# Substitutions in a minibinder designed against a staphylococcal DUF2922 protein

The target was a DUF2922 domain-containing protein from Staphylococcus.

Target sequence: MPKTLELVFKTADNKNARLQVPNIVATTDADHVKEAMNNLIALKILNPTTGLPVKAIAAYLIDKSTTAIFEEK

Starting binder sequence: MELDLSGSPKKQAAILLLAQIANVLEERLGNPEAYKEFLSKFDFKKPGKTFKKFKDSKAFKEAVKEVKEEFGVEDIEEFLEEVDD

A model of the two together, with the target as the first chain:
């Protein structure tokens, strides 16, 4: 079951910017993920409306499942 | 996909941007055919080559536009085309 890696950055405006990496079947370790986030910050290529990313604050693996509560026939 | 972030800082950034483009293909544009094709051909060692394979696709160009606008990455195409160099 594939997972989504969500990367959370703190911005200069004290808000959050989020990137999502879909369909992860195997993860790299936390150090490599954080390193990649820090390198993305250092390149200063992102300027989201929430402000310039300045800090890597979290990375989450998200398991999404759907269970029907009801469906019309 | 098995995420490989062992490359240079520019390649790491390119991989994350390409992954975000793939997310837009599925989640915002609802295009599972383009999404699946892109993921199946995603080469983490050569993210620039991956981008070049898809840069002329209409669905891919729409996803790139969404990422460019959301994240303020005005030179995203130039960055991705040159990242393997």
């Amino acid at each position: 079951m594939p997972k989504t890696l969500e990367l959370v950055f703190k911005t200069a405006d004290n808000k959050n910017a989020r990137l999502q990496v879909p369909n992860i079947v195997a993860t790299t370790d936390a150090d490599h993920v954080k390193e990649a986030m820090n390198n993305l910050i250092a390149l200063k290529i992102l300027n989201p409306t929430t402000g310039l990313p300045v800090k890597a604050i979290a990375a989450y693996l998200i398991d999404k499942s759907t269970t029907a509560i009801f469906e019309e026939k | 996909m098995e995420l490989d972030l062992s490359g240079s800082p520019k390649k790491q950034a390119a991989i994350l941007l390409l992954a975000q483009i793939a997310n837009v293909l599925e989640e915002r544009l609802g295009n599972p055919e383009a999404y699946k094709e892109f993921l199946s051909k995603f080469d983490f060692k050569k993210p620039g080559k991956t981008f070049k394979k898809f840069k002329d696709s209409k669905a891919f160009k729409e996803a790139v536009k969404e990422v460019k606008e959301e994240f303020g990455v005005e030179d995203i195409e130039e960055f991705l085309e040159e990242v393997d160099d």

All structures and binding effects described here were predicted by computation, and none was measured.

## 1. Q20K

Binder Q20, in helix 1, lay against target L19 and hydrogen-bonded to the backbone of target Q20. The Q20K variant scored below the parent sequence and was dropped. Lysine still touched L19 but lost the hydrogen bond, and binder M1 and Y35 lost contact with target P22. The missing bond was a likely cause, which new contacts elsewhere apparently did not offset.

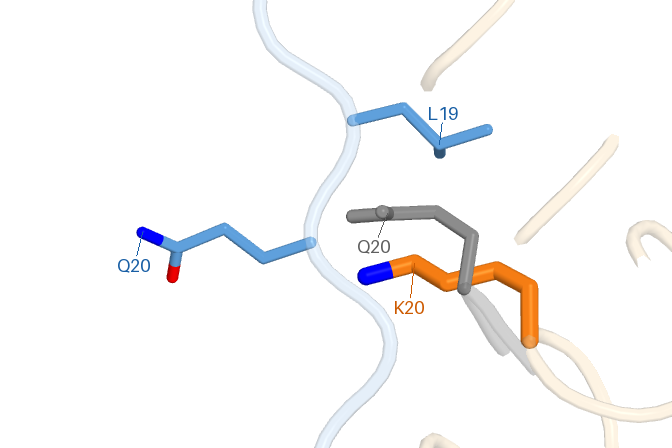
Q20K beside target L19 and Q20, with the old side chain in gray, the new one in orange and target residues in blue. These views use one predicted model apiece and draw its polar contacts as dashes; only those that persist from model to model count as bonds in the text.

## 2. V73I

V73I added a methylene group to a binder loop residue that rested on target L46. The predicted effect was neutral, and valine was retained. Isoleucine met the same leucine, suggesting that the extra carbon found little more to bury.

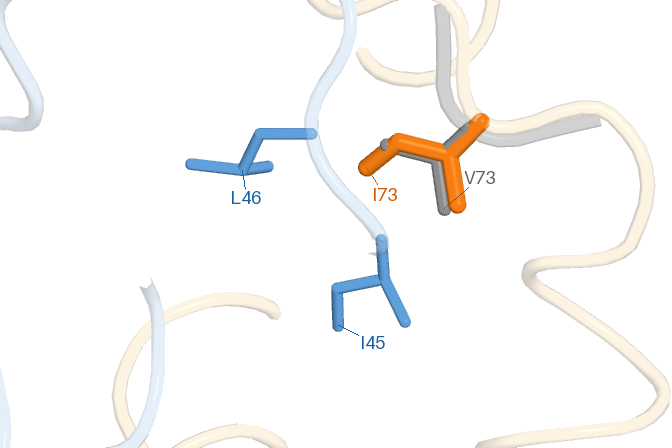
V73I with target I45 and L46.

## 3. E27D

In binder helix 1, E27 formed a salt bridge with target K64. Shortening it to aspartate left the variant about level with the parent sequence, which was kept. D27 had no persistent target contact, so the salt bridge probably contributed little, as is common for ion pairs exposed to water.

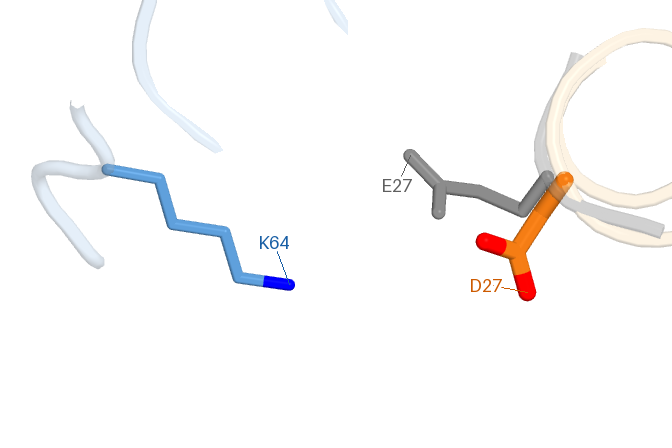
E27D with target K64.

## 4. E2Y/L17I/G72T

Binder loop residue E2 touched target A26, while L17 in helix 1 only grazed target I45 and L46, and loop residue G72 grazed target I45 and N47. Together the substitutions made no appreciable predicted difference and were not adopted. Y2 covered target V25 and A26, I17 met target L40 and I45, and T72 stayed marginal. Binder L3 gained a backbone hydrogen bond with target T28. The added contacts thus brought no net benefit, although opposing effects could have cancelled.

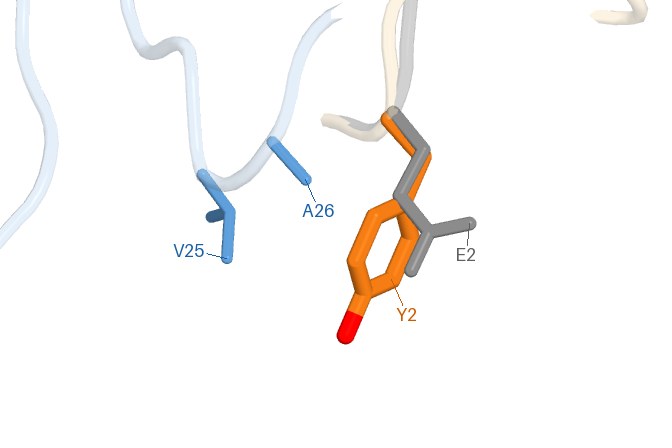
E2Y with target V25 and A26.

## 5. Q12Y/F71L/V73T

Binder Q12, in helix 1, touched target A36 and hydrogen-bonded to N39. Binder F71, in helix 4, lay against target R18 and L19 and shared a backbone hydrogen bond with N47, while binder V73 contacted target L46. The variant scored below the parent sequence and was discarded. Its placement on the target was too uncertain to assign contacts. Loss of the amide at 12, the ring at 71 or hydrophobicity at 73 could each have contributed.

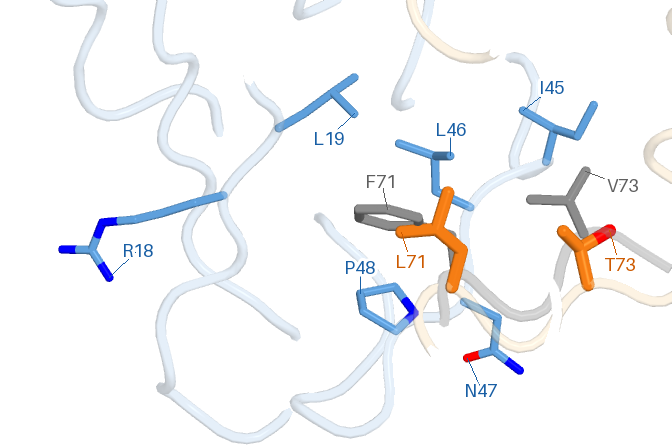
F71L and V73T with target R18, L19 and I45 to P48.

## 6. L5E/P9Q/F71Y

Binder loop residue L5 rested on target A36, P9 in helix 1 on target N39, and F71 on target R18 and L19. The predicted effect of replacing all three was strongly negative, and the parent sequence stood. No reliable bound arrangement emerged. A charge at 5 or a hydroxyl at 71 may have been costly near nonpolar surface, and removing proline may have altered the helix, but these possibilities were not separated.

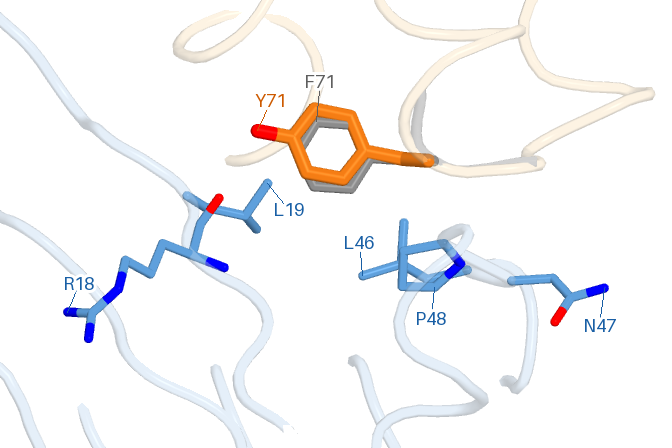
F71Y laid onto the pose of the parent sequence, with target R18, L19, L46, N47 and P48.

## 7. Q20E

Q20E put an acid of similar shape in place of the binder amide that touched target L19 and bonded to the backbone of target Q20. The variant scored on a par with the parent sequence and was not carried forward. Glutamate preserved both interactions. Set beside Q20K, this suggested that keeping the hydrogen bond mattered more than keeping the side chain uncharged.

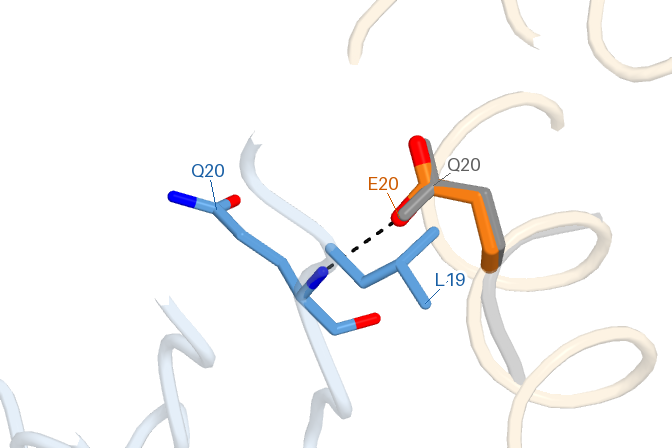
Q20E with target L19 and Q20.

## 8. L5M

Binder L5, which contacted target A36, was exchanged for the more flexible methionine. The prediction was essentially unchanged, so leucine stayed. M5 also contacted A36, and one aliphatic side chain apparently served as well as the other at that spot.

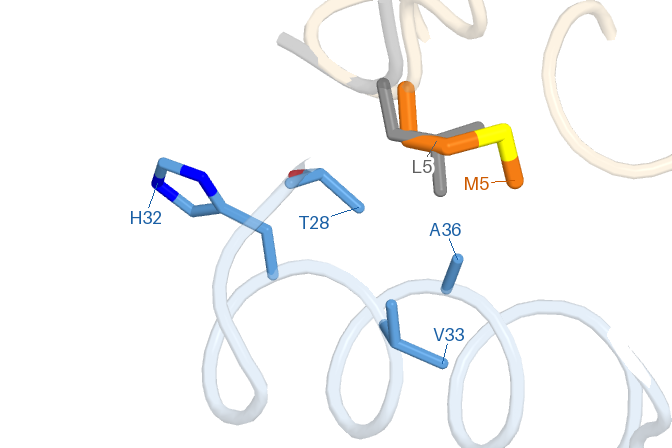
L5M with target T28, H32, V33 and A36.

## 9. L5Y

L5Y replaced the same leucine, next to target A36, with an aromatic residue. This variant scored above the parent sequence and took its place. Tyrosine lay against H32 and V33, further along the target helix. Binder N23 gained a hydrogen bond to the backbone of target Q20, but that bond had also appeared with L5M without benefit. Reaching the surface around target H32 was therefore the likelier explanation.

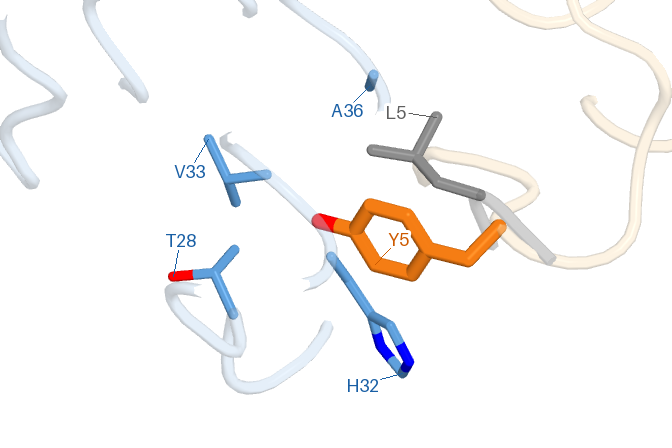
L5Y with target T28, H32, V33 and A36.

## 10. E70D

E70D shortened an acidic side chain in binder helix 4 that only skimmed target P48 and T49. The variant scored far below the parent sequence and was rejected. D70 was equally peripheral and no contact was lost, so the contacts did not explain the result. Aspartate favors helices less than glutamate does, and may have unsettled the segment carrying binder F71.

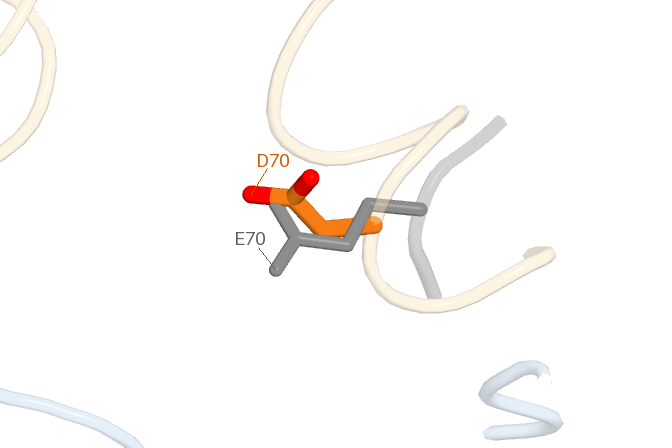
E70D, with no target residue near enough to be drawn.

## 11. A19G

A19G removed the methyl group with which this residue of binder helix 1 touched target V21. The predicted effect was positive, and G19 joined Y5 in the parent sequence. Glycine made only glancing contact with target Q20, V21 and P22. Along the same binder helix, however, K10, A13 and L16 gained contacts with target L43, L40 and A36, respectively. Removing the methyl may have let the helix settle closer, outweighing the usual cost of glycine in a helix.

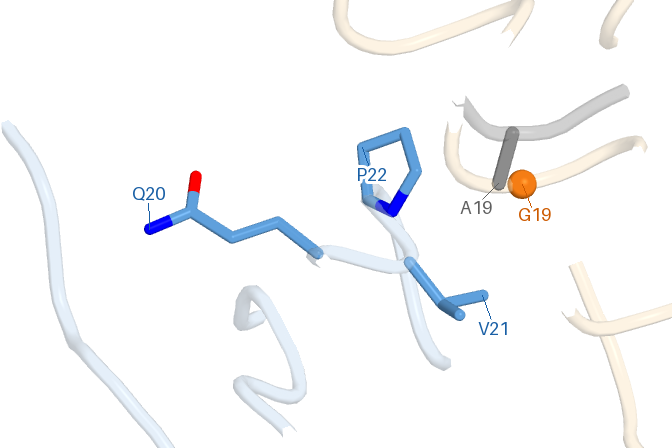
A19G with target Q20, V21 and P22.

## 12. E2Y/Y5P/A13V

In this parent sequence, binder E2 had no persistent partner, Y5 touched target H32, and A13 in helix 1 touched target L40. The triple substitution scored about the same and was set aside. Y2 reached target A26, P5 preserved the H32 contact, and V13 spanned target N39, L40 and L43. Binder K10 and L17 lost their contacts with L43 and L40, so packing may have been merely redistributed.

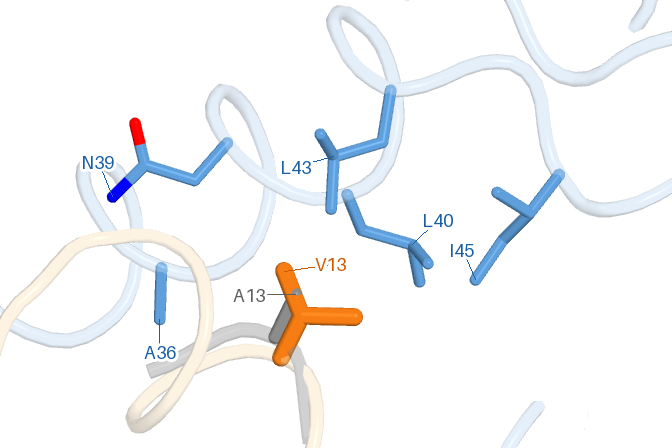
A13V with target A36, N39, L40, L43 and I45.

## 13. V73I

V73I was tested again, with binder V73 now touching both I45 and L46 of the target. The variant scored level with the parent sequence, and valine remained. Isoleucine kept both partners and added none, consistent with valine already being large enough for this hydrophobic patch.

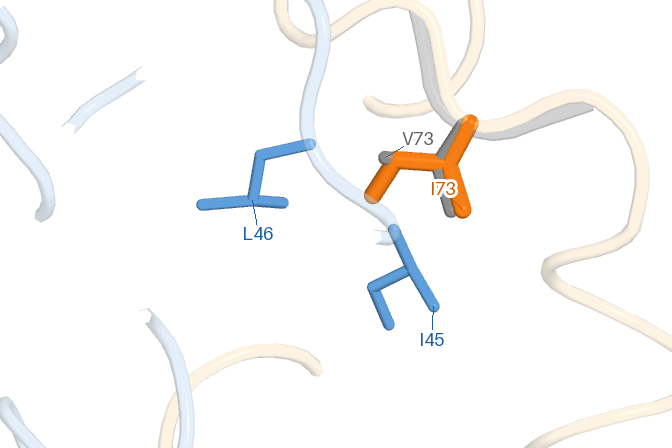
V73I beside target I45 and L46.

## 14. Y5P/Q20H/N23Y

Binder Y5 contacted target H32, and binder Q20 lay on target L19 while bonding to the backbone of target Q20. Binder N23, in helix 1, touched target Q20 and P22 and hydrogen-bonded to the former. The combination scored above the parent sequence, and all three substitutions were carried forward.

P5 maintained the H32 contact, and H20 retained both the packing and the hydrogen bonds of glutamine. Y23 gave up the hydrogen bond of asparagine but spread across target T4, Q20 and P22. Broader coverage of the target strands by its ring was a plausible source of the gain, although no substitution was tested alone.

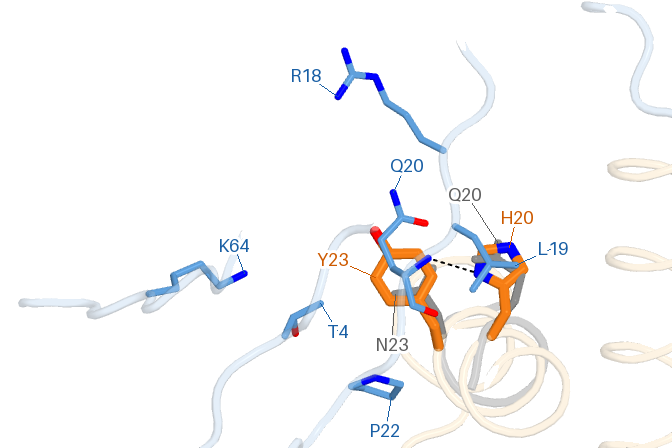
N23Y and Q20H with target T4, R18, L19, Q20, P22 and K64.

## 15. Q12H/L17W/V73I

Binder Q12 engaged target A36 and N39, L17 rested on target L40, and V73 lay against target I45 and L46. Replacing them had a large negative predicted effect, and the parent sequence was retained. H12 kept the interactions of glutamine, W17 reached target L19, L40 and I45, and I73 touched only L46. Binder F71 lost its backbone hydrogen bond with target N47, and binder Y23 lost target T4. Crowding by tryptophan was a reasonable inference, since V73I alone had been neutral, but Q12H or a combined effect could not be excluded.

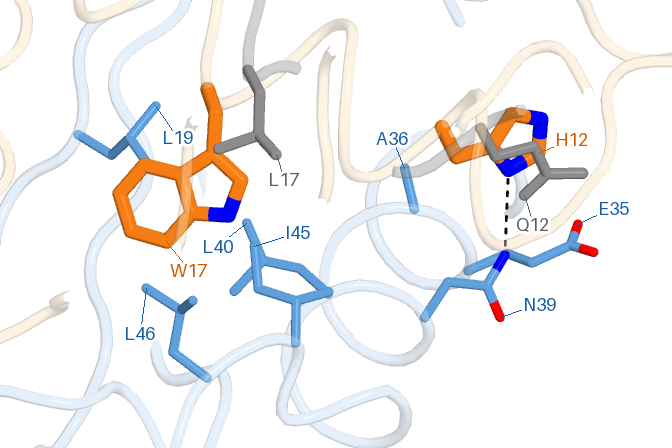
L17W and Q12H with target L19, E35, A36, N39, L40, I45 and L46.

## 16. A13V

A13V, now on its own, enlarged a residue of binder helix 1 that touched target L40 and L43. The predicted effect was neutral, and alanine was kept. Valine added target N39, while binder Q12 and L17 lost their packing against target A36 and L40. As in variant 12, it seemed to gain contact at the expense of its neighbors.

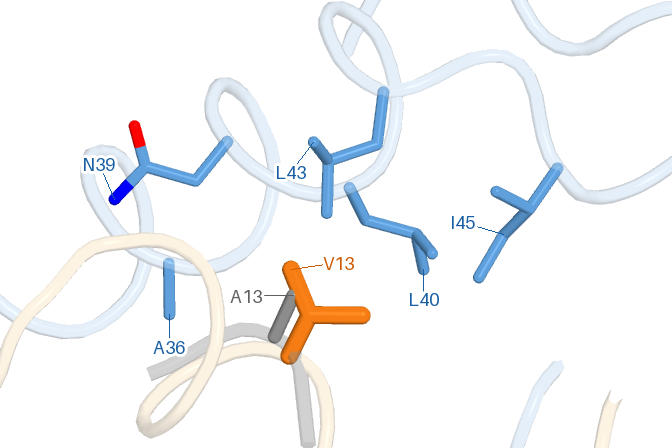
A13V beside target A36, N39, L40, L43 and I45.

## Final design and target preferences

The best design was variant 14, which differed from the start by L5P/A19G/Q20H/N23Y. It scored far above the starting sequence, and its interface was predicted with confidence.

Final binder sequence: MELDPSGSPKKQAAILLLGHIAYVLEERLGNPEAYKEFLSKFDFKKPGKTFKKFKDSKAFKEAVKEVKEEFGVEDIEEFLEEVDD

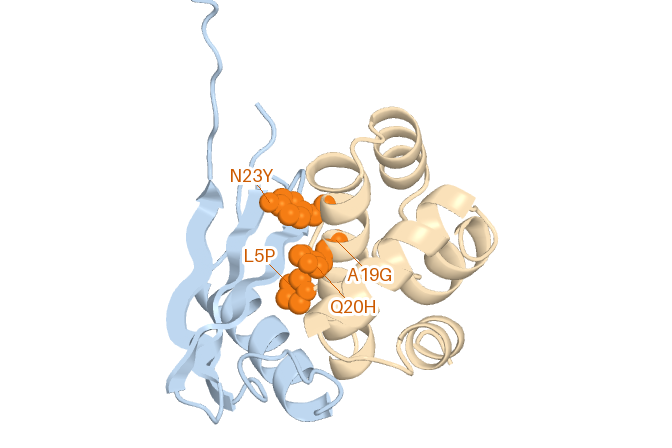
The final complex, with the target in pale blue, the binder in pale orange and side chains that differ from the start as orange spheres.

Binder helix 1 carried much of the modelled interface. A13, L16 and L17 covered the nonpolar surface formed by target L7, A36, L40 and L43, and binder Q12 bonded to target N39. Binder M1 made backbone hydrogen bonds with target N23 and V25. Binder F71, V73 and F79 together covered target L19, L43, I45, L46 and P48, with F71 also bonding to the backbone of target N47.

On the binder, the predictions favored a ring at position 5 that reached target H32, glycine at 19, and a side chain at 20 that hydrogen-bonded to the backbone of target Q20, as glutamine, glutamate and histidine did. Tyrosine at 23 was favored as part of a combination. Extra bulk at 13 or 73 brought no advantage, and the salt bridge from 27 appeared dispensable.

The predictions disfavored lysine at binder position 20 and, strongly, aspartate at 70. Less certainly, because the evidence came from combined substitutions, they argued against tryptophan at 17, a charge at 5, a polar residue at 73, and replacing P9, Q12 or F71.